# Two Helices Against a Nucleotidyltransferase Domain: A Mutation Workshop

## The target and its site

The target is a polymerase beta nucleotidyltransferase domain-containing protein from Eubacteriales; the family is named for enzymes that transfer nucleotides. The binder is a 68-residue minibinder with two helices.

Target sequence: MVTDLRLNQNIIERVKSESVLLICNAMDKDIRKIILYGSCSRGDFSDDSDIDIALVVACDRMEINKYGDLLAEIATKLAADYLAIVNFVCLPEKEFEERREWYPYYKNIDREGVLLYGRQVL

Starting binder sequence: RIRGMSREGRRELRRLLRAIARRLREILERIRERIRESGDPGRPQFAAFYRRLYPRLREVLAEERALQ

The site combines a target helix running from Asn65 to Ala80, strand residues such as Ile85 and Phe88, and loops that include Leu5, Arg6, Leu83 and the acidic stretch Asp47 to Asp50. The helix offers a row of small residues (Ala72, Ala75, Thr76, Ala79), with Asp69 nearby.

In the starting design, binder helix 1 faces the loops and strands. Its Arg30 and Arg34 pair with Asp50, Glu26 pairs with Arg6, and Ile27 rests on Leu83 and Ile85. Binder helix 2 lies along the target helix through Gln45, Phe49, Arg52, Leu53 and Arg56.

All structures and binding changes here are computed predictions, not laboratory observations. In each trial, mutations are made to the parent, meaning the best design so far.

## Trial 1: I27L + R52L

Problem: Ile27, mid-helix 1, sits on the target's Leu83 and Ile85. Arg52, on helix 2, forms a salt bridge with Asp69 and covers Ala72, Glu73 and Thr76. Kindly say what you would expect I27L + R52L to do to the predicted strength of binding, if anything.

Solution: Probably weaken it, by a large margin. The model no longer settles on a placement for the binder, so the new contacts cannot be read. Leucine cannot pair with Asp69, but the trial does not show which mutation matters. The parent stays.

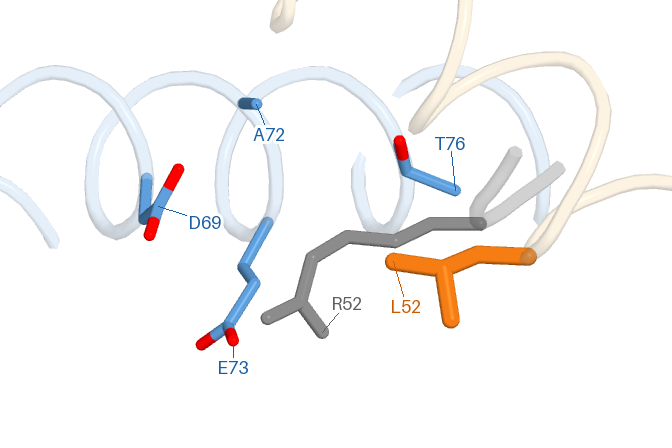
Close-up of R52L, with the old side chain gray, the new one orange, and the target's Asp69, Ala72, Glu73 and Thr76 blue. Only one of the repeated predictions is pictured each time, with dashes for its possible hydrogen bonds; the description keeps to bonds found in a majority of the models.

## Trial 2: R30Y + R52M

Problem: Arg30, on helix 1, hydrogen-bonds to the backbone of Asp48, pairs with Asp50 and lies against Ile85. Arg52 is as before. Does the R30Y + R52M variant lose predicted affinity for the target?

Solution: Yes, a large loss is predicted, again without a dependable placement. Both mutations remove a positive charge that faces an acidic target residue, which may be the reason, though their shares cannot be separated. The parent stays.

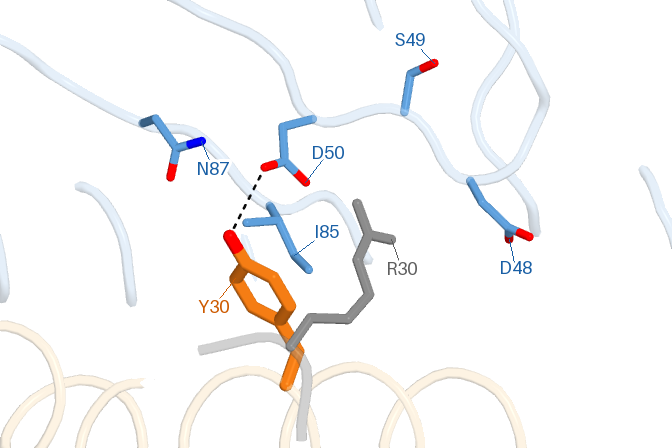
Close-up of R30Y with the target's Asp48, Ser49, Asp50, Ile85 and Asn87.

## Trial 3: Q45H + R56V

Problem: Gln45, near the start of helix 2, rests on Leu71. Arg56, further along, lies on Ala80. I wonder whether Q45H + R56V makes this a weaker binder by prediction.

Solution: Not weaker; stronger, in fact, according to the model. His45 now covers Gly68, Leu71, Ala72 and Phe88, while Val56 only grazes Thr76 and Ala80. Arg34 gives up its hydrogen bond to Asn87. Histidine's aromatic ring probably suits this largely nonpolar patch, though the pair shares the credit. This variant becomes the parent.

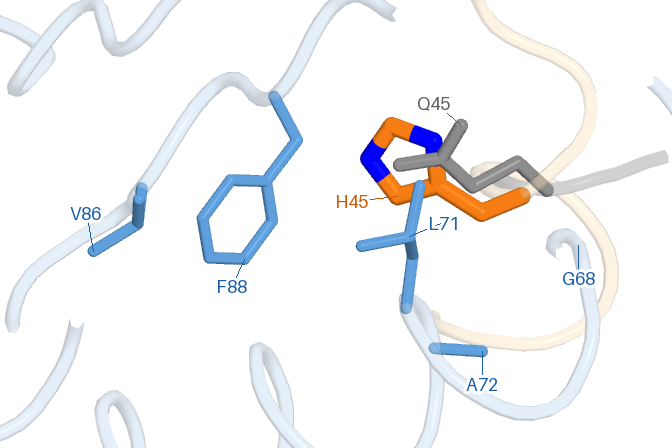
Close-up of Q45H with the target's Gly68, Leu71, Ala72, Val86 and Phe88.

## Trial 4: R30Y + H45R

Problem: In the new parent, Arg30 forms salt bridges with both Asp48 and Asp50, and His45 covers the patch just described. What would you expect R30Y + H45R to do to predicted binding strength?

Solution: Probably weaken it, and greatly. No reliable placement emerges, so the fate of either contact set is unknown. Tyrosine cannot supply the positive charge that Arg30 offers the two aspartates, a likely contributor. Whether H45R also hurts is unresolved. The parent stays.

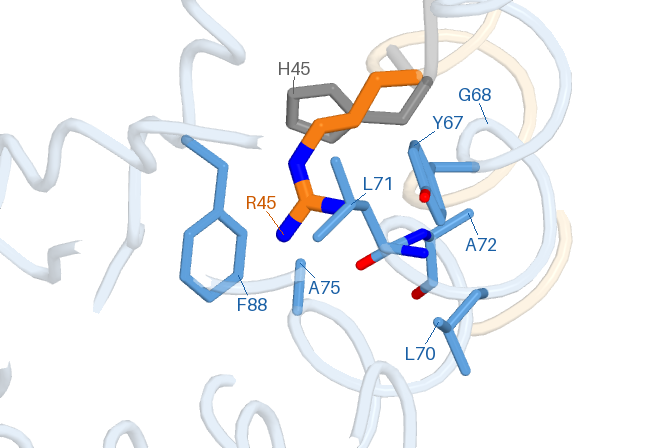
Close-up of H45R, the variant laid onto the earlier design's pose, with the target's Tyr67, Gly68, Leu70, Leu71, Ala72, Ala75 and Phe88.

## Trial 5: R34K + G42Q

Problem: Arg34, late in helix 1, pairs with Asp50. Gly42, at the start of helix 2, shares a backbone-to-backbone hydrogen bond with the target's Cys90. Does the R34K + G42Q variant lose predicted affinity?

Solution: No, it gains affinity in the model. Lys34 keeps the salt bridge, as its positive charge would suggest. Gln42 loses the backbone bond and lightly meets Phe88. Nearby, Pro41 now rests on Asn65, and His45 hydrogen-bonds to the backbone of Gly68. Neither mutation can claim the gain alone. This variant becomes the parent.

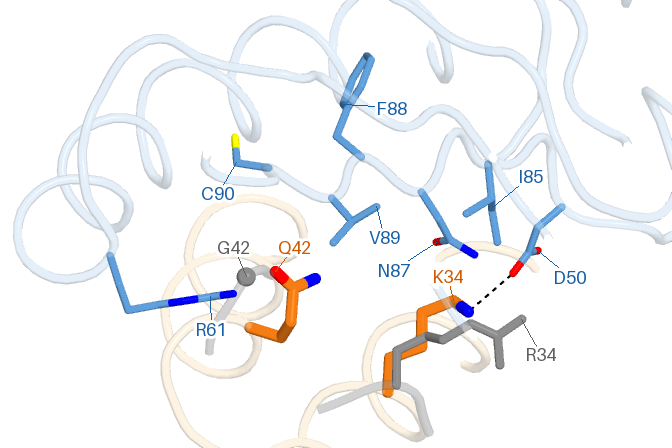
Close-up of R34K and G42Q with the target's Asp50, Arg61, Ile85, Asn87, Phe88, Val89 and Cys90.

## Trial 6: I35V + R52L

Problem: Ile35, late in helix 1, has no steady contact with the target. Arg52 still pairs with Asp69 and covers Ala72, Glu73 and Thr76. Would I35V + R52L make this a weaker binder by prediction?

Solution: Not weaker, just about equivalent in the model. Val35 also stays clear of the target. Leu52 loses the salt bridge but keeps all three packing contacts, and that remaining nonpolar contact may offset the lost charge pair. With no gain, the parent stays.

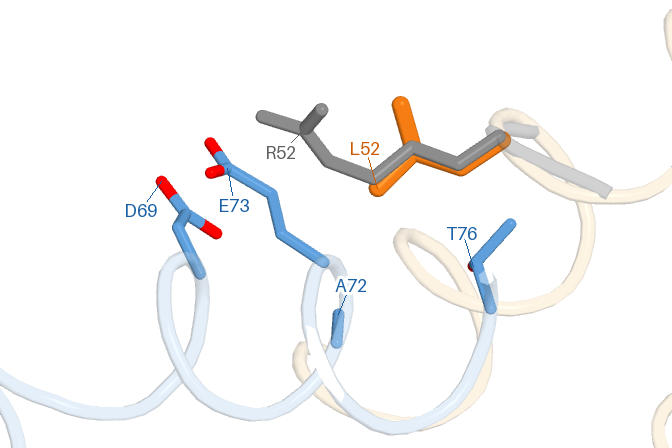
Close-up of R52L with the target's Asp69, Ala72, Glu73 and Thr76.

## Trial 7: E26D + R30L

Problem: On helix 1, Glu26 pairs with the target's Arg6, and Arg30 holds Asp48 and Asp50 while touching Ile85. What would you expect E26D + R30L to do to predicted binding strength?

Solution: Probably weaken it, by a large margin. The model finds no trustworthy placement. Asp26 keeps its negative charge on a shorter side chain, whereas Leu30 has no charge to offer the aspartates. That second loss is the likelier problem, but the trial does not isolate it. The parent stays.

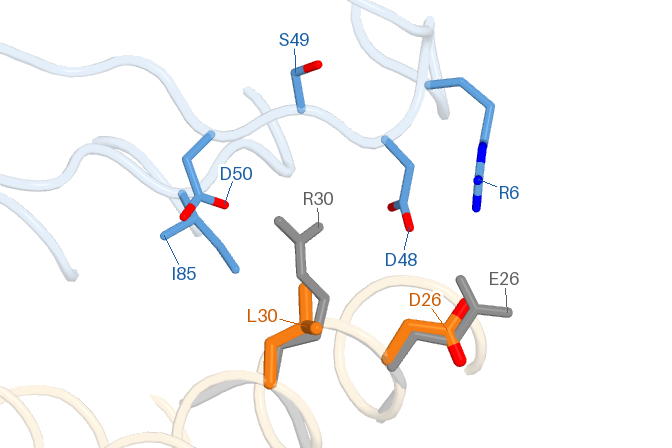
Close-up of E26D and R30L, the variant laid onto the earlier design's pose, with the target's Arg6, Asp48, Ser49, Asp50 and Ile85.

## Trial 8: E12A + L67A

Problem: Glu12, early in helix 1, and Leu67, at the far end of the binder, both lack steady target contacts. Does the E12A + L67A variant lose predicted affinity?

Solution: Yes, a plain loss is predicted. Neither alanine touches the target steadily. Elsewhere, Pro41 leaves Asn65 and His45 loses its hydrogen bond to the backbone of Gly68. The contacts do not show why such distant mutations would have this effect. The parent stays.

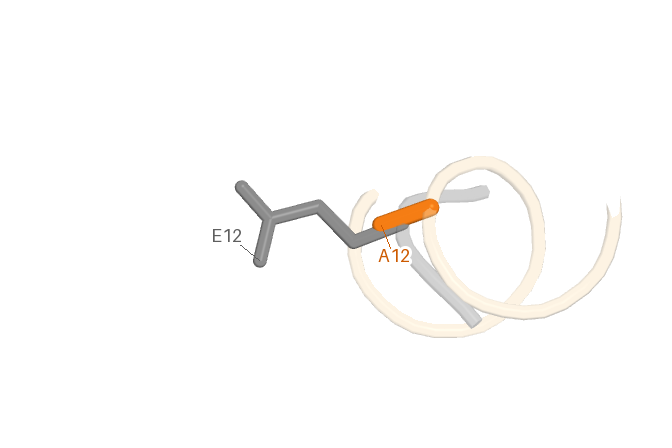
Close-up of E12A, where no target residue is close enough to be drawn.

## Trial 9: I27L + L53F

Problem: Ile27 rests on Leu83 and Ile85. Leu53, on helix 2, lies against Thr76 and Ala79. I wonder whether I27L + L53F makes this a weaker binder by prediction.

Solution: Yes, a much weaker one in the model. Leu27 keeps both contacts. Phe53 keeps Thr76 but trades Ala79 for Ala80. Ile31 gains Ile85, while the Pro41 contact with Asn65 and the Arg52 salt bridge with Asp69 disappear. Phenylalanine's bulk may fit this helix surface poorly. The parent stays.

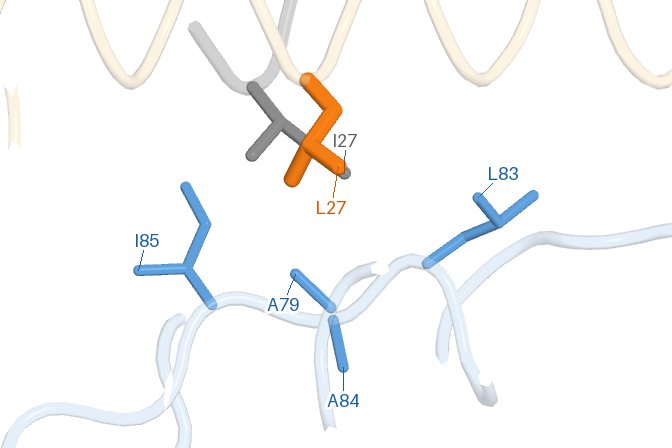
Close-up of I27L with the target's Ala79, Leu83, Ala84 and Ile85.

## Trial 10: A48S + F49L

Problem: Ala48, on helix 2, grazes Asp69 and Ala72. Its neighbor Phe49 covers Ala75, Thr76 and Ala79. What would you expect A48S + F49L to do to predicted binding strength?

Solution: Probably weaken it, plainly. Ser48 still grazes Ala72, but Leu49 no longer reaches Ala79. Lys34 gains contact with Ile85, while Pro41 loses Asn65 and His45 loses its bond to Gly68. The smaller leucine probably covers less of the alanine-rich surface, though A48S may contribute. The parent stays.

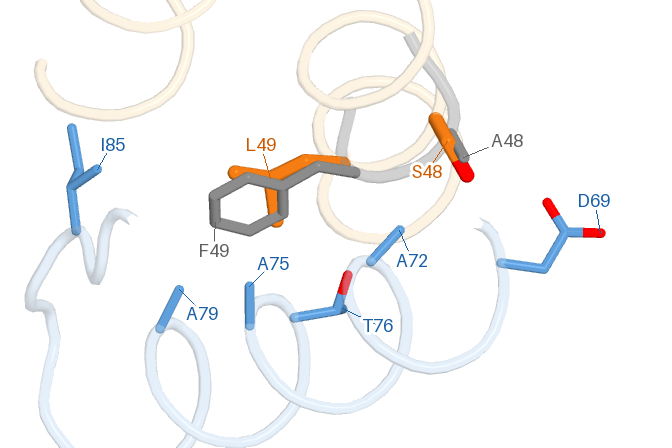
Close-up of A48S and F49L with the target's Asp69, Ala72, Ala75, Thr76, Ala79 and Ile85.

## Trial 11: R30E + A48L

Problem: Arg30 grips Asp48 and Asp50; Ala48 only grazes Asp69 and Ala72. Does the R30E + A48L variant lose predicted affinity?

Solution: Yes, affinity plainly drops in the model. Glu30 still touches Ile85 but now sits near Asp50 with the same charge. Leu48 packs more firmly against Asp69 and Ala72. Arg23 loses a salt bridge with Asp48, and the Pro41 and His45 contacts with Asn65 and Gly68 vanish. Repulsion at position 30 is a reasonable suspect. The parent stays.

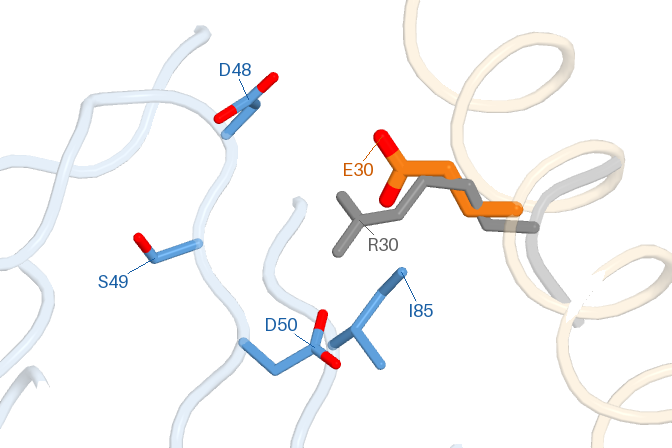
Close-up of R30E with the target's Asp48, Ser49, Asp50 and Ile85.

## Trial 12: Q42R + R52V

Problem: Gln42 lightly meets Phe88, and Arg52 combines its Asp69 salt bridge with packing on Ala72, Glu73 and Thr76. Would Q42R + R52V make this a weaker binder by prediction?

Solution: Yes, much weaker in the model. Arg42 gains a salt bridge with Asp52 and contact with Val89; Val52 keeps the packing but not the charge pair. His45 now bonds to the backbone of Val86, Pro41 swaps Asn65 for Tyr105, and Ala19 meets Thr3. Arg23 and Arg30 both lose salt bridges with Asp48, which may outweigh the gains. The parent stays.

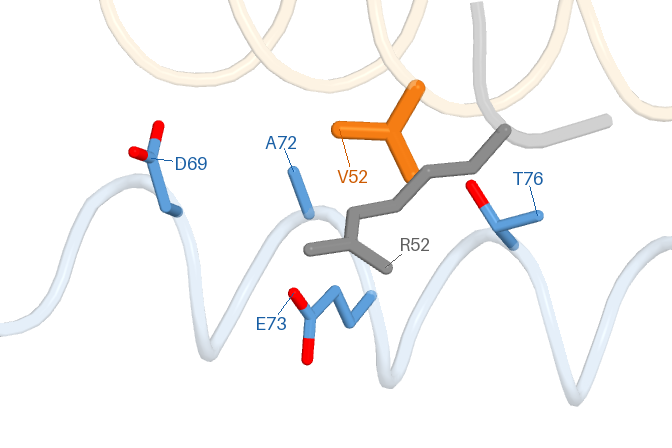
Close-up of R52V with the target's Asp69, Ala72, Glu73 and Thr76.

## Trial 13: L16K + R23K

Problem: On helix 1, Leu16 rests on Val2. Arg23 hydrogen-bonds to the backbone of Leu5, pairs with Asp48 and packs on Leu83 and Arg6, despite sharing Arg6's charge. What would you expect L16K + R23K to do to predicted binding strength?

Solution: Probably nothing much. Lys16 loses Val2, and Lys23 keeps only Leu83. Glu26 also loses its salt bridge with Arg6, and Arg30 loses the one with Asp48. So many lost contacts do not explain an unchanged prediction; lysine's retained positive charge near the acidic loop may help. The parent stays.

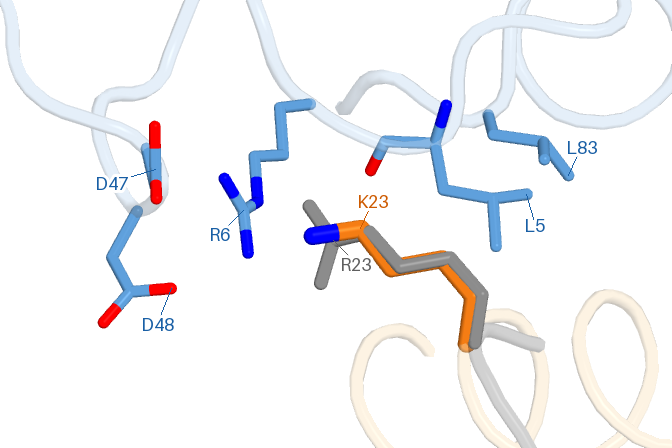
Close-up of R23K with the target's Leu5, Arg6, Asp47, Asp48 and Leu83.

## Trial 14: R23L + R52F

Problem: Arg23 and Arg52 each pair with a target aspartate, Asp48 and Asp69 respectively. Does the R23L + R52F variant lose predicted affinity?

Solution: Yes, a large loss is predicted, and the binder's placement becomes uncertain. Both replacements are uncharged, so neither can form its salt bridge. Losing two positive charges at once may be costly, but the trial cannot divide the blame. The parent stays.

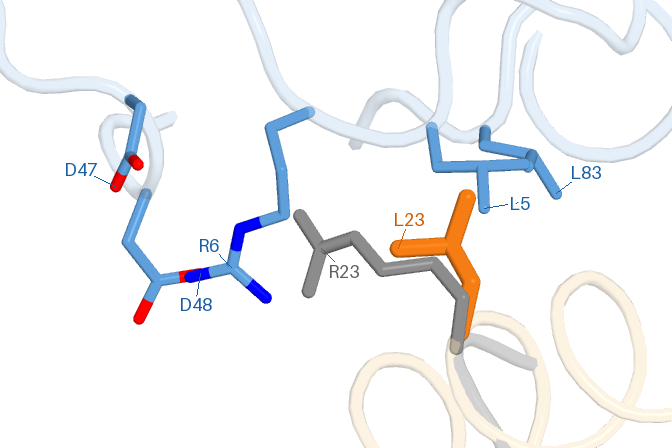
Close-up of R23L, the variant laid onto the earlier design's pose, with the target's Leu5, Arg6, Asp47, Asp48 and Leu83.

## Trial 15: R51P + L53F

Problem: Arg51, in helix 2, grazes Asp69, while nearby Leu53 rests on Thr76 and Ala79. I wonder whether R51P + L53F makes this a weaker binder by prediction.

Solution: Yes, far weaker in the model. Pro51 has no steady contact, and Phe53 keeps only Ala79. Arg23 leaves Arg6, Pro41 leaves Asn65, and His45 loses its bond to Gly68. Proline tends to disrupt helices, a likely factor here alongside the bulkier Phe53. The parent stays.

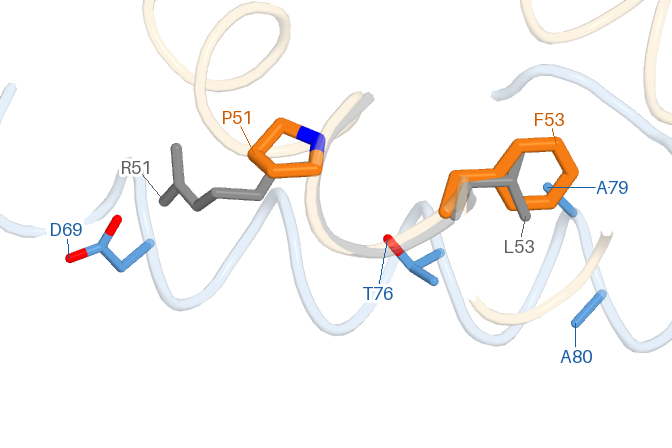
Close-up of R51P and L53F with the target's Asp69, Thr76, Ala79 and Ala80.

## Trial 16: E26Y + L53F

Problem: Glu26 pairs with Arg6 from helix 1; Leu53 serves the helix 2 side. What would you expect E26Y + L53F to do to predicted binding strength?

Solution: Probably weaken it, by a large margin. The binder shifts on the target. Tyr26 packs on Asp48 and hydrogen-bonds to its backbone and to Asp50, while Phe53 touches only Ala80. Arg23 leaves Leu5 and Arg6 for the backbones of Asp47 and Leu83, and Ile27 gains Ala84. Tyrosine cannot replace Glu26's charge pair with Arg6, which may matter. The parent stays.

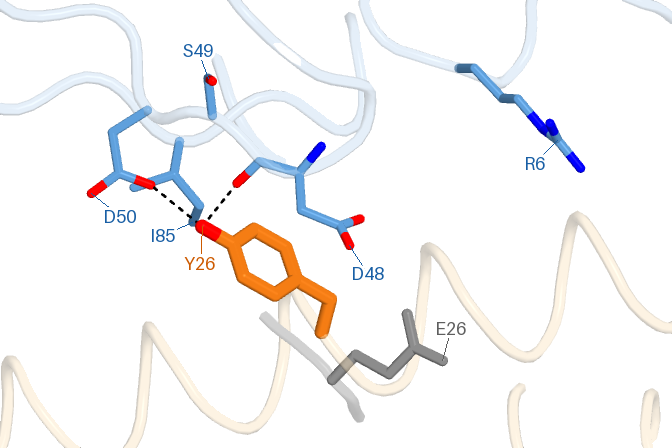
Close-up of E26Y with the target's Arg6, Asp48, Ser49, Asp50 and Ile85.

## Trial 17: F46G + R52K

Problem: Phe46, on helix 2, grazes Asn87. Arg52 pairs with Asp69 and packs on Ala72, Glu73 and Thr76. Does the F46G + R52K variant lose predicted affinity?

Solution: Yes, a large loss is predicted, with a shifted pose. Gly46 touches nothing steadily. Lys52 keeps the salt bridge but packs only on Gly68. Phe49 gains Leu71 and Tyr50 gains Asn87, yet Arg23, Pro41 and His45 lose contacts with Arg6, Asn65 and Gly68. Glycine's flexibility may loosen the helix. The parent stays.

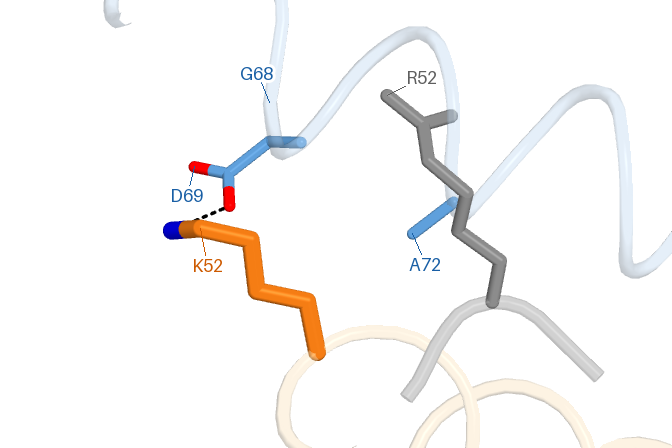
Close-up of R52K, the old binder laid onto the new pose, with the target's Gly68, Asp69 and Ala72.

## The best design

The overall best is the parent from trial 5, carrying R34K, G42Q, Q45H and R56V. It is predicted to bind far better than the start.

Final binder sequence: RIRGMSREGRRELRRLLRAIARRLREILERIREKIRESGDPQRPHFAAFYRRLYPVLREVLAEERALQ

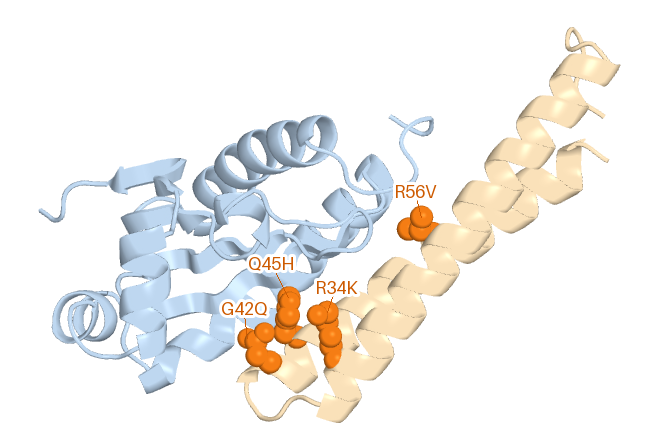
The whole final complex, with the target pale blue, the binder pale orange, and the side chains that differ from the start shown as orange spheres.

## What this target wants from a binder

The predictions favor positive charge on helix 1 facing the acidic loop. Every uncharged or negative replacement of Arg30 accompanies a loss, so arginine is the safest choice there. Lysine serves at position 34 and appears tolerable at 23. Glu26 suits Arg6, while Ile27 suits Leu83 and Ile85; their replacements fare badly, but always in company.

On helix 2, they favor a histidine at 45 beside Gly68, Leu71 and Ala72, a broad aromatic at 49, and leucine at 53 against Thr76 and Ala79. L53F accompanies a large loss with three different partners. Position 52 is subtler: leucine can be tolerated without the Asp69 salt bridge, so packing there seems to matter, yet neither packing nor charge guarantees success.

Avoid negative charge near Asp48 and Asp50, extra bulk at 53, and, more tentatively, proline or glycine within helix 2. Treat residues without target contacts carefully too: the predicted loss with E12A + L67A shows that contacts alone do not tell the whole story.